Q: The target is an RNA polymerase sigma factor from a Bacillota bacterium, possibly just one domain of it.

Target sequence: MKGLRHVGFDELYEENAAAVYGYLMFKLRSEELAEDLLQETFLAVYQSLERAEKIKAPKAWILAIAQNKMVDHLRQKKPLKSLSQAEPSYRQEIDSHLFLGEILDQLAGVEQAIIYGLYVEDLTYSELAGILGIPAGTVKSKAHYARKRLRQWLKEAGK

Starting 94-residue minibinder: MKLTIKEYEEIFKELLEELKKVKSKEEAFEAFDEIVALLIQMVAELEENGELSEEAEEKVLDMLLEAFKELFTVWEESLIKDKIKRLKKRIKGR

Modelled complex:
């Protein structure tokens, strides 16, 4: 049954790699780390192809793998604050944009992941709960508070 | 120059279409910033006029989130495509 695995990997990659890379870039703000973790994620997908063929929501499954590898990487390194200071070119790129950095600064890291998953990738609360390892009701409440903070930011940004 | 909510929505739709057409990361972020500036102006003007209802706040937030989605959709589908192809080679092309 190996022939379907070869075709299945190419399709999984083509359909999901951009979303995974986008998620990793959104969370890490580092091209180098996002590229490395994308590779690690899809190596794990390749090694698990028989399981992948049985997954009803492959994007959510692959994002969960990426999330776990990102968490593992961060446990081996200093806090994100130190990491982002270690990559000045990435920091300069984000800071050169007028509003994206300010919008991201309104949101905790979990809230950033929730907003990205809900609105960019059209994930469900349940899918995000699985990816993030928190209850779906918590995803829903965090989305509500994230929206409230963004509304307040829109009012404050115009003084 | 005071604009109506409907006029703001029309300008928003035009700017969103321009964002869909960008050819570079710089253009995408510049187009996004222009949309956000419009929405900030919309909120400030509605608040000054006493017209910023909870419904209007939610509408402007939904417009912001739509622009946010479009920024990352364009980036994912158009601007990083070649990078994604090259990274696939590193996984498979030993």

How does this design sit on the target?

A: The structures and binding effects here are all model predictions, so experiments might show something different. Binder helix 2 lays F29, F32, V36 and I40 against a largely hydrophobic target patch around F99, L100 and W153. The long helix 3 begins with acidic residues facing target R147, R151 and K155, then sets F68 and F72 against target F26, L100 and V120. Its lysine-rich end lies along target Y13 and nearby acidic residues.

Q: With that as the parent sequence, what do F32→Y, V36→I, L52→Y and I80→K do?

A: Computed binding stays about level. On helix 2, Y32 still meets target L100 and I103, and I36 still meets target F99 and W153. Loop residue Y52 stays against target K155, while K80 on helix 3 gives up target A18 and Y21. Mutations carry forward only when the prediction improves, so these are dropped.

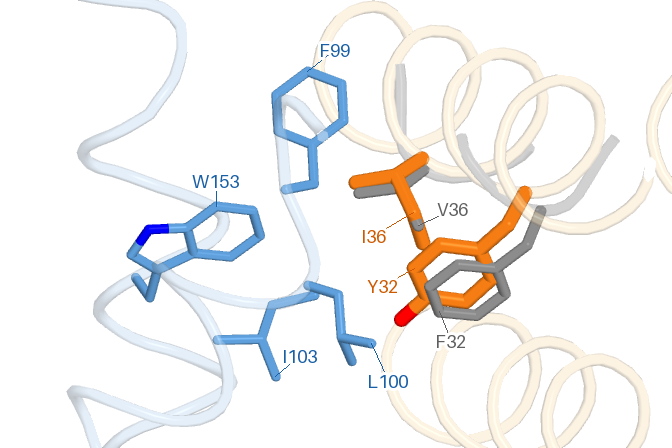
V36→I and F32→Y, with old side chains gray, new ones orange, and target F99, L100, I103 and W153 blue. Here and below, any dashes link polar atoms that lie close in one sampled model; some don't hold up in repeat predictions, and the text doesn't count them.

Q: What about L64→F, F68→R and F72→M, in helix 3?

A: Predicted affinity falls sharply. F64 loses target L154, R68 only grazes the patch that phenylalanine covers, and M72 keeps target Y116 and V120 but loses F26 and L100. Placing a charge among hydrophobic side chains is a likely cost, though this trial cannot separate the mutations.

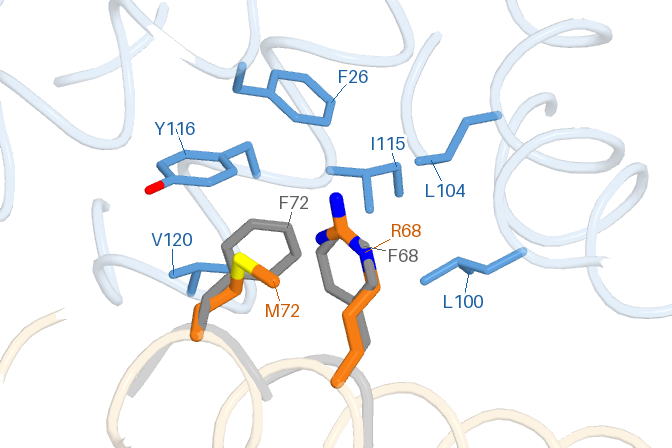
F68→R and F72→M with target F26, L100, Y116 and V120.

Q: How does the trial with E58→D, I80→R and K83→P go?

A: It ranks about the same. The shorter D58 keeps its salt bridge to target R151 but not R147, and R80 retains target A18. P83 trades salt bridges with target E31 and E35 for contact with Y21. Binder R86 now pairs with target E35, perhaps compensating.

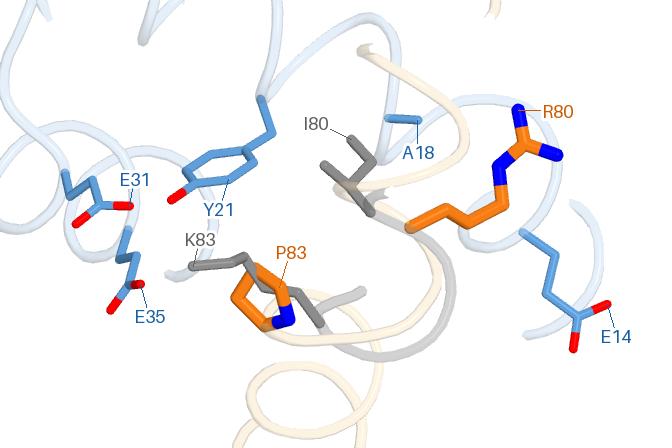
K83→P and I80→R with target A18, Y21, E31 and E35.

Q: And V60→F, D62→E and W75→L, also in helix 3?

A: Predicted affinity hardly moves. Position 60 only brushes target L154 with either side chain, and E62 preserves the salt bridge to target R147. L75 loses tryptophan's contact with target Y21, at no evident net cost.

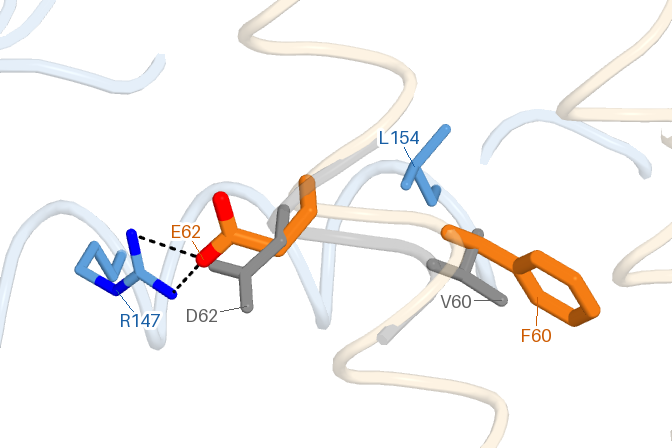
D62→E and V60→F with target R147 and L154.

Q: What comes of A37→G, E57→S, I80→F and I84→V?

A: Computed binding is essentially unchanged. Position 37 remains marginal to the interface. S57 loses the salt bridge to target K155, which binder E47 picks up. F80 adds target G22 and V84 adds target L38, without an overall gain.

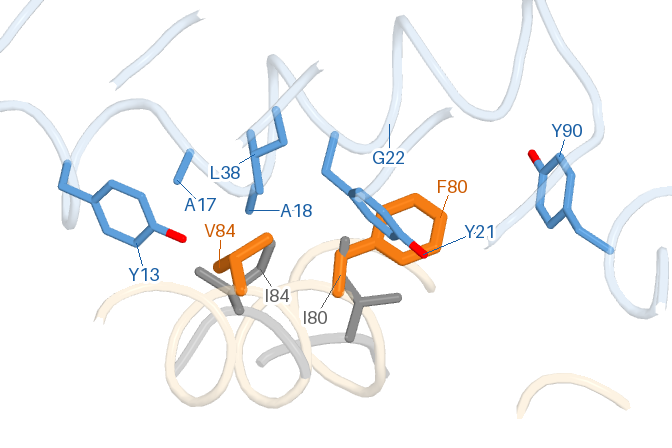
I84→V and I80→F with target Y13, A18, Y21, G22 and L38.

Q: What happens with K69→E, E76→D, K83→D and K88→N?

A: This design is expected to be a weaker binder. The replaced lysines take with them helix 3's salt bridges to target D122, E31, E35, D10 and E14 at those positions. E69 now faces a like charge in target D122, and D76 loses the hydrogen bond to target Y116. Together, the mutations probably make the helix too negative for this acidic surface.

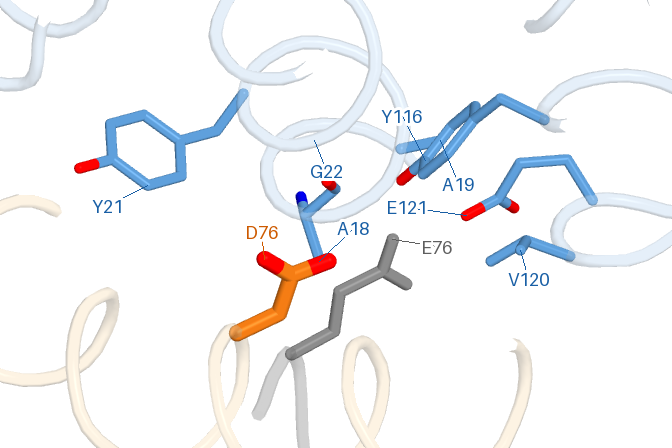
E76→D with target A18, Y116 and E121.

Q: How about V36→W, V60→K, L87→H and R90→L?

A: The ranking barely shifts. W36 extends its reach to target I103, while K60 stays peripheral. H87 exchanges target L38 for a hydrogen bond to Y13, and L90 loses arginine's hydrogen bond to target Q39. The gains and losses may cancel.

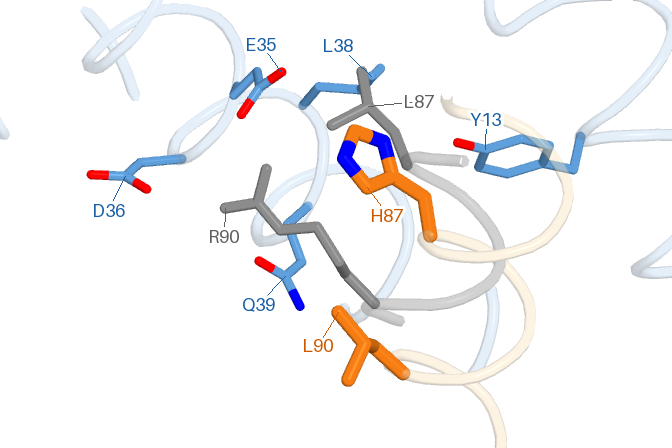
L87→H and R90→L with target Y13, E35, L38 and Q39.

Q: What do F68→Y, K69→H and F72→I do?

A: Computed binding goes down. Y68 loses target F26, and I72 retains only target V120. H69 hydrogen-bonds to the backbone of target Y119 but lacks the salt bridge to D122. Thinner coverage of the hydrophobic patch and the lost charge pair could both contribute.

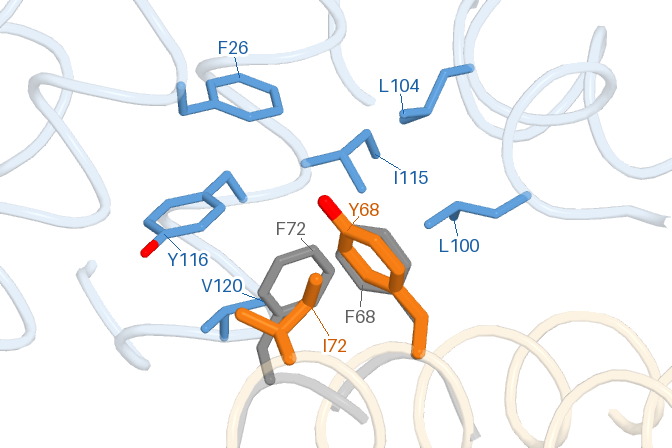
F68→Y and F72→I with target F26, L100, Y116 and V120.

Q: And the trial with F29→Y, E57→G, L64→M and K83→R?

A: Predicted affinity holds steady. Y29 keeps target H97 and L100, and the flexible M64 adds target I103 and L150. R83 pairs with target E35 and leans on Y21, but loses E31. Binder E47 again takes over position 57's salt bridge to target K155.

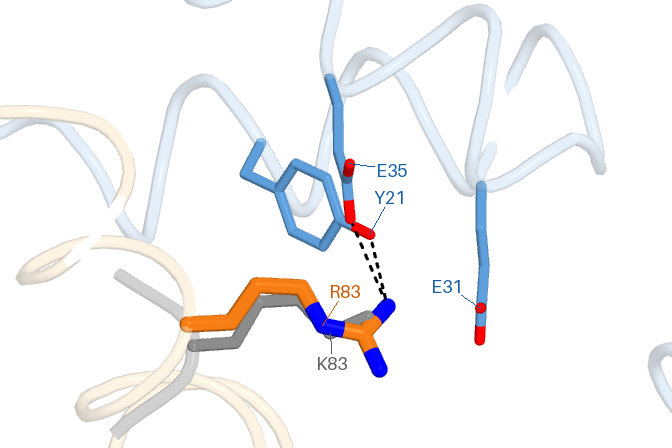
K83→R with target Y21, E31 and E35.

Q: Where do E57→W, V60→W and I91→N leave the design?

A: It ranks about level with the parent sequence. W57 replaces a salt bridge with packing against target R151, L154 and K155, while W60 finds no lasting partner. N91 loses isoleucine's fit against target Y13, Q39 and F42, a loss that is either cheap or offset elsewhere.

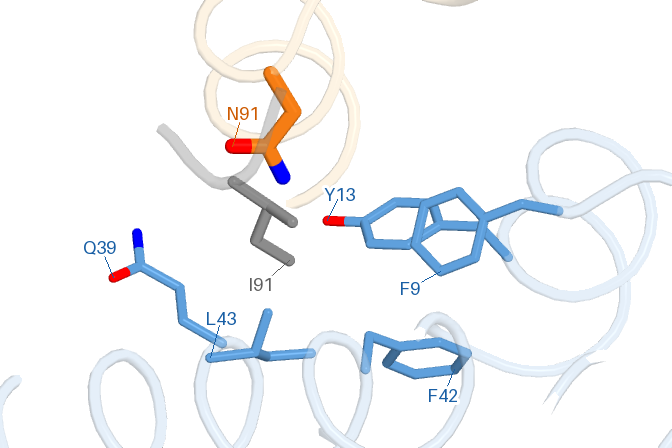
I91→N with target Y13, Q39 and F42.

Q: What about V43→T, F72→V, W75→F and L79→F?

A: Predicted affinity rises, and this becomes the parent sequence. L79 has no stable contact, whereas F79 reaches from helix 3 to target A17, A18, Y21 and L38. Position 75 shifts from target Y21 to M25. V72 swaps target L100 for G22 while keeping F26, which methionine and isoleucine both lose. On helix 2, T43 stays against target K155. The new aromatic packing at 79 is a plausible contributor, but no mutation is tested alone.

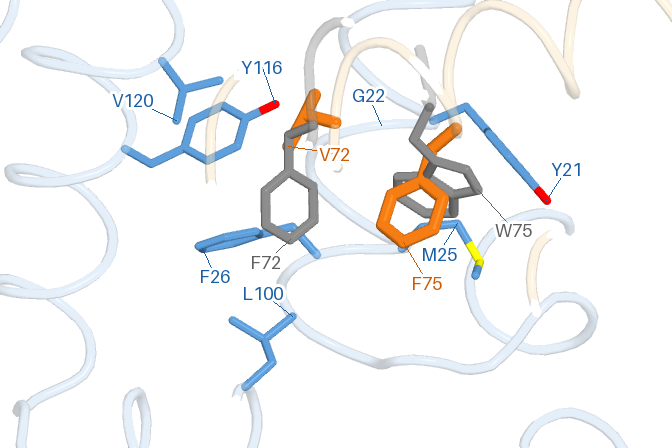
F72→V and W75→F with target Y21, G22, M25, F26 and L100.

Q: On that parent sequence, what do E9→Q, K25→N and D33→N do?

A: Computed binding goes up, so these mutations are carried forward too. On helix 2, N25 replaces lysine's salt bridge to target E31 with hydrogen bonds to Y21 and E31, and rests against target M25. N33 loses target L98 but keeps the hydrogen bond to the F99 backbone, and a neutral amide may suit those hydrophobic surroundings. Position 9, on helix 1, has no stable target contact before or after. The credit belongs to the set.

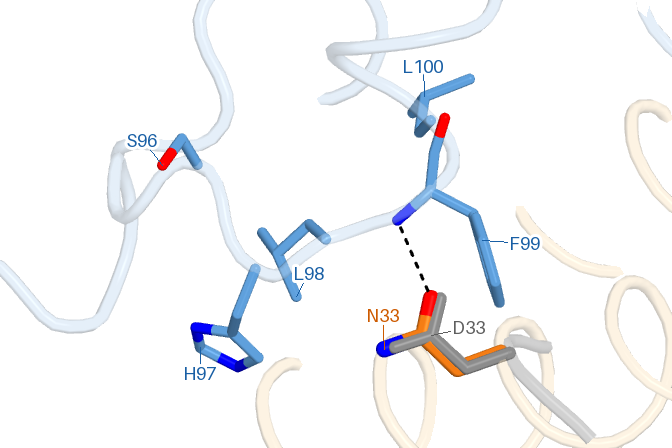
D33→N with target L98, F99 and L100.

Q: How do T43→I, E76→L and L87→G fare?

A: The design ranks far worse than the new parent sequence. I43 keeps target L154 and K155, and L76 keeps target A18 while removing a like charge near E121, so their contacts don't explain the drop. G87 loses its packing against target E35, and glycine may loosen the helix. Binder N25 also loses its hydrogen bond to target Y21 and its packing against M25 and E31.

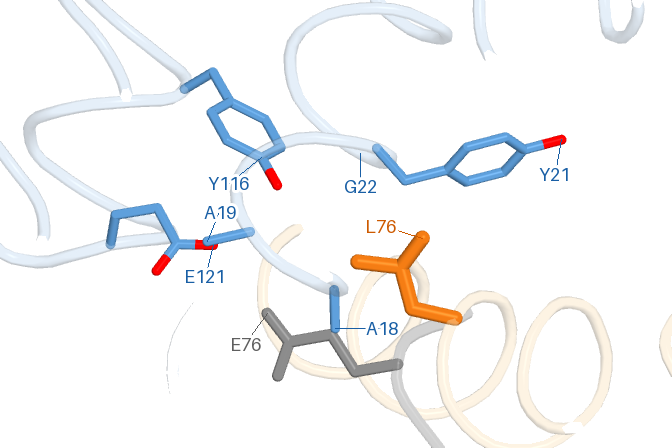
E76→L with target A18, Y116 and E121.

Q: What happens with L61→V, L87→M and K88→Y?

A: There is little change in predicted affinity. The smaller V61 still touches target R147, L150 and R151, and M87 adds target L38. Y88 stays against target Y13, exchanging a salt bridge to E14 for a hydrogen bond to D10.

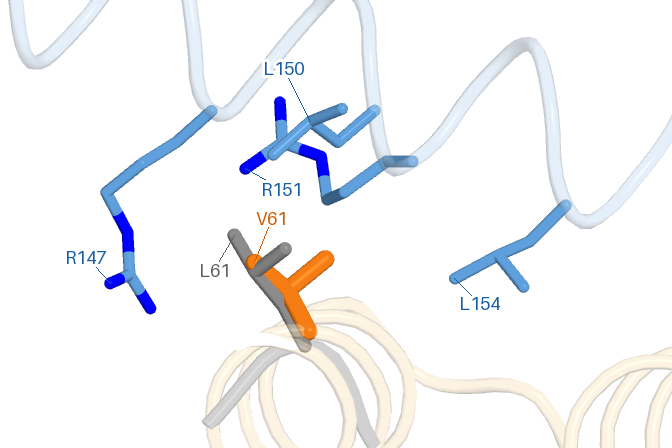
L61→V with target R147, L150, R151 and L154.

Q: And L61→V together with I80→R and I84→Q?

A: Computed binding stays much the same. Here V61 loses target R147 but keeps L150 and R151. R80 still rests on target A18, and Q84 holds target Y13 while adding a hydrogen bond to E14. Polar side chains seem tolerable at 80 and 84.

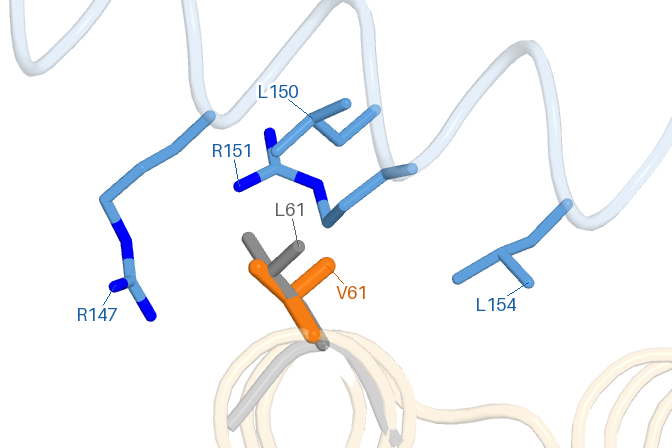
L61→V beside target R147, L150, R151 and L154.

Q: What comes of F29→L, L61→I, F75→L and R94→L?

A: The result is expected to be a much weaker binder. L29 touches target H97 in place of M25, R29 and L98, and L75 loses target Y21, G22 and M25. Binder N25 also loses its hydrogen bonds to the target. I61 keeps its contacts, and terminal position 94 has little to lose. Uncovering target M25 may be the cost. Leucine at 75 is tolerated in the starting background, so its effect, if any, seems to depend on context.

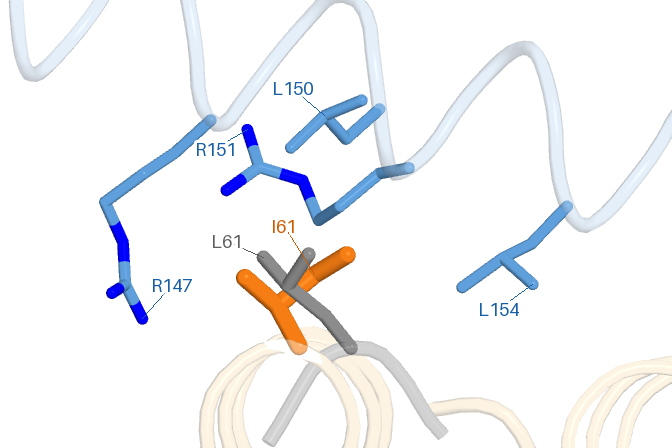
L61→I with target R147, L150, R151 and L154.

Q: How about E26→D, E57→M, F68→Y and K92→A?

A: Predicted affinity falls steeply. Y68 loses target L100, and A92 gives up both target F9 and the salt bridge to D10. M57 loses a salt bridge to target R151 but adds L154, while D26 only skims target S96. Both trials with tyrosine at 68 rank worse, hinting that its hydroxyl suits this patch poorly, though neither isolates it.

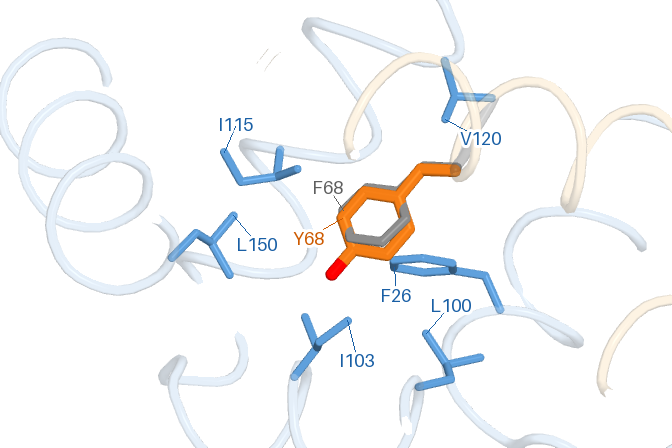
F68→Y with target F26, L100, I103 and I115.

Q: Which design ranks best overall?

A: The one carrying E9→Q, K25→N, D33→N, V43→T, F72→V, W75→F and L79→F. It is expected to be a stronger binder than the start, and its interface is predicted with confidence.

Its sequence: MKLTIKEYQEIFKELLEELKKVKSNEEAFEAFNEIVALLIQMTAELEENGELSEEAEEKVLDMLLEAFKELVTVFEESFIKDKIKRLKKRIKGR

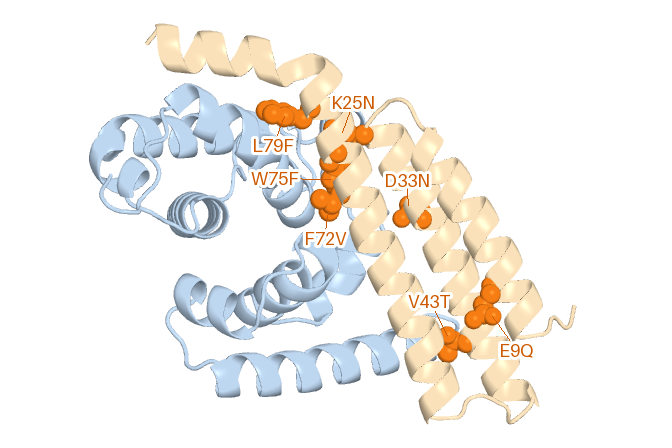
The whole final complex, with the target pale blue, the binder pale orange and side chains that differ from the start as orange spheres.

Q: So what does this target want from a binder?

A: The predictions favor broad hydrophobic coverage flanked by matching charges, though grouped mutations make each position's role an inference. On the binder, that means phenylalanine at 68 against target F26 and L100, aromatic rings at 29, 75 and 79 around target Y21 and M25, and a side chain at 72, such as valine, that keeps contact with target F26. Hydrophobic residues at 32, 36 and 40 cover the target's F99 and I103 region, and the best design has neutral hydrogen-bonding amides at 25 and 33.

It also keeps acidic residues at 58 and 62 facing target R147 and R151, and lysines at 69, 83, 88 and 92 facing the target's acidic groups. Binder positions 57, 60, 80 and 84 accept varied side chains in trials with little predicted change. The predictions disfavor combinations that put arginine or tyrosine at 68, remove the rings at 29 and 75 together, place glycine at 87, or strip several lysines from helix 3.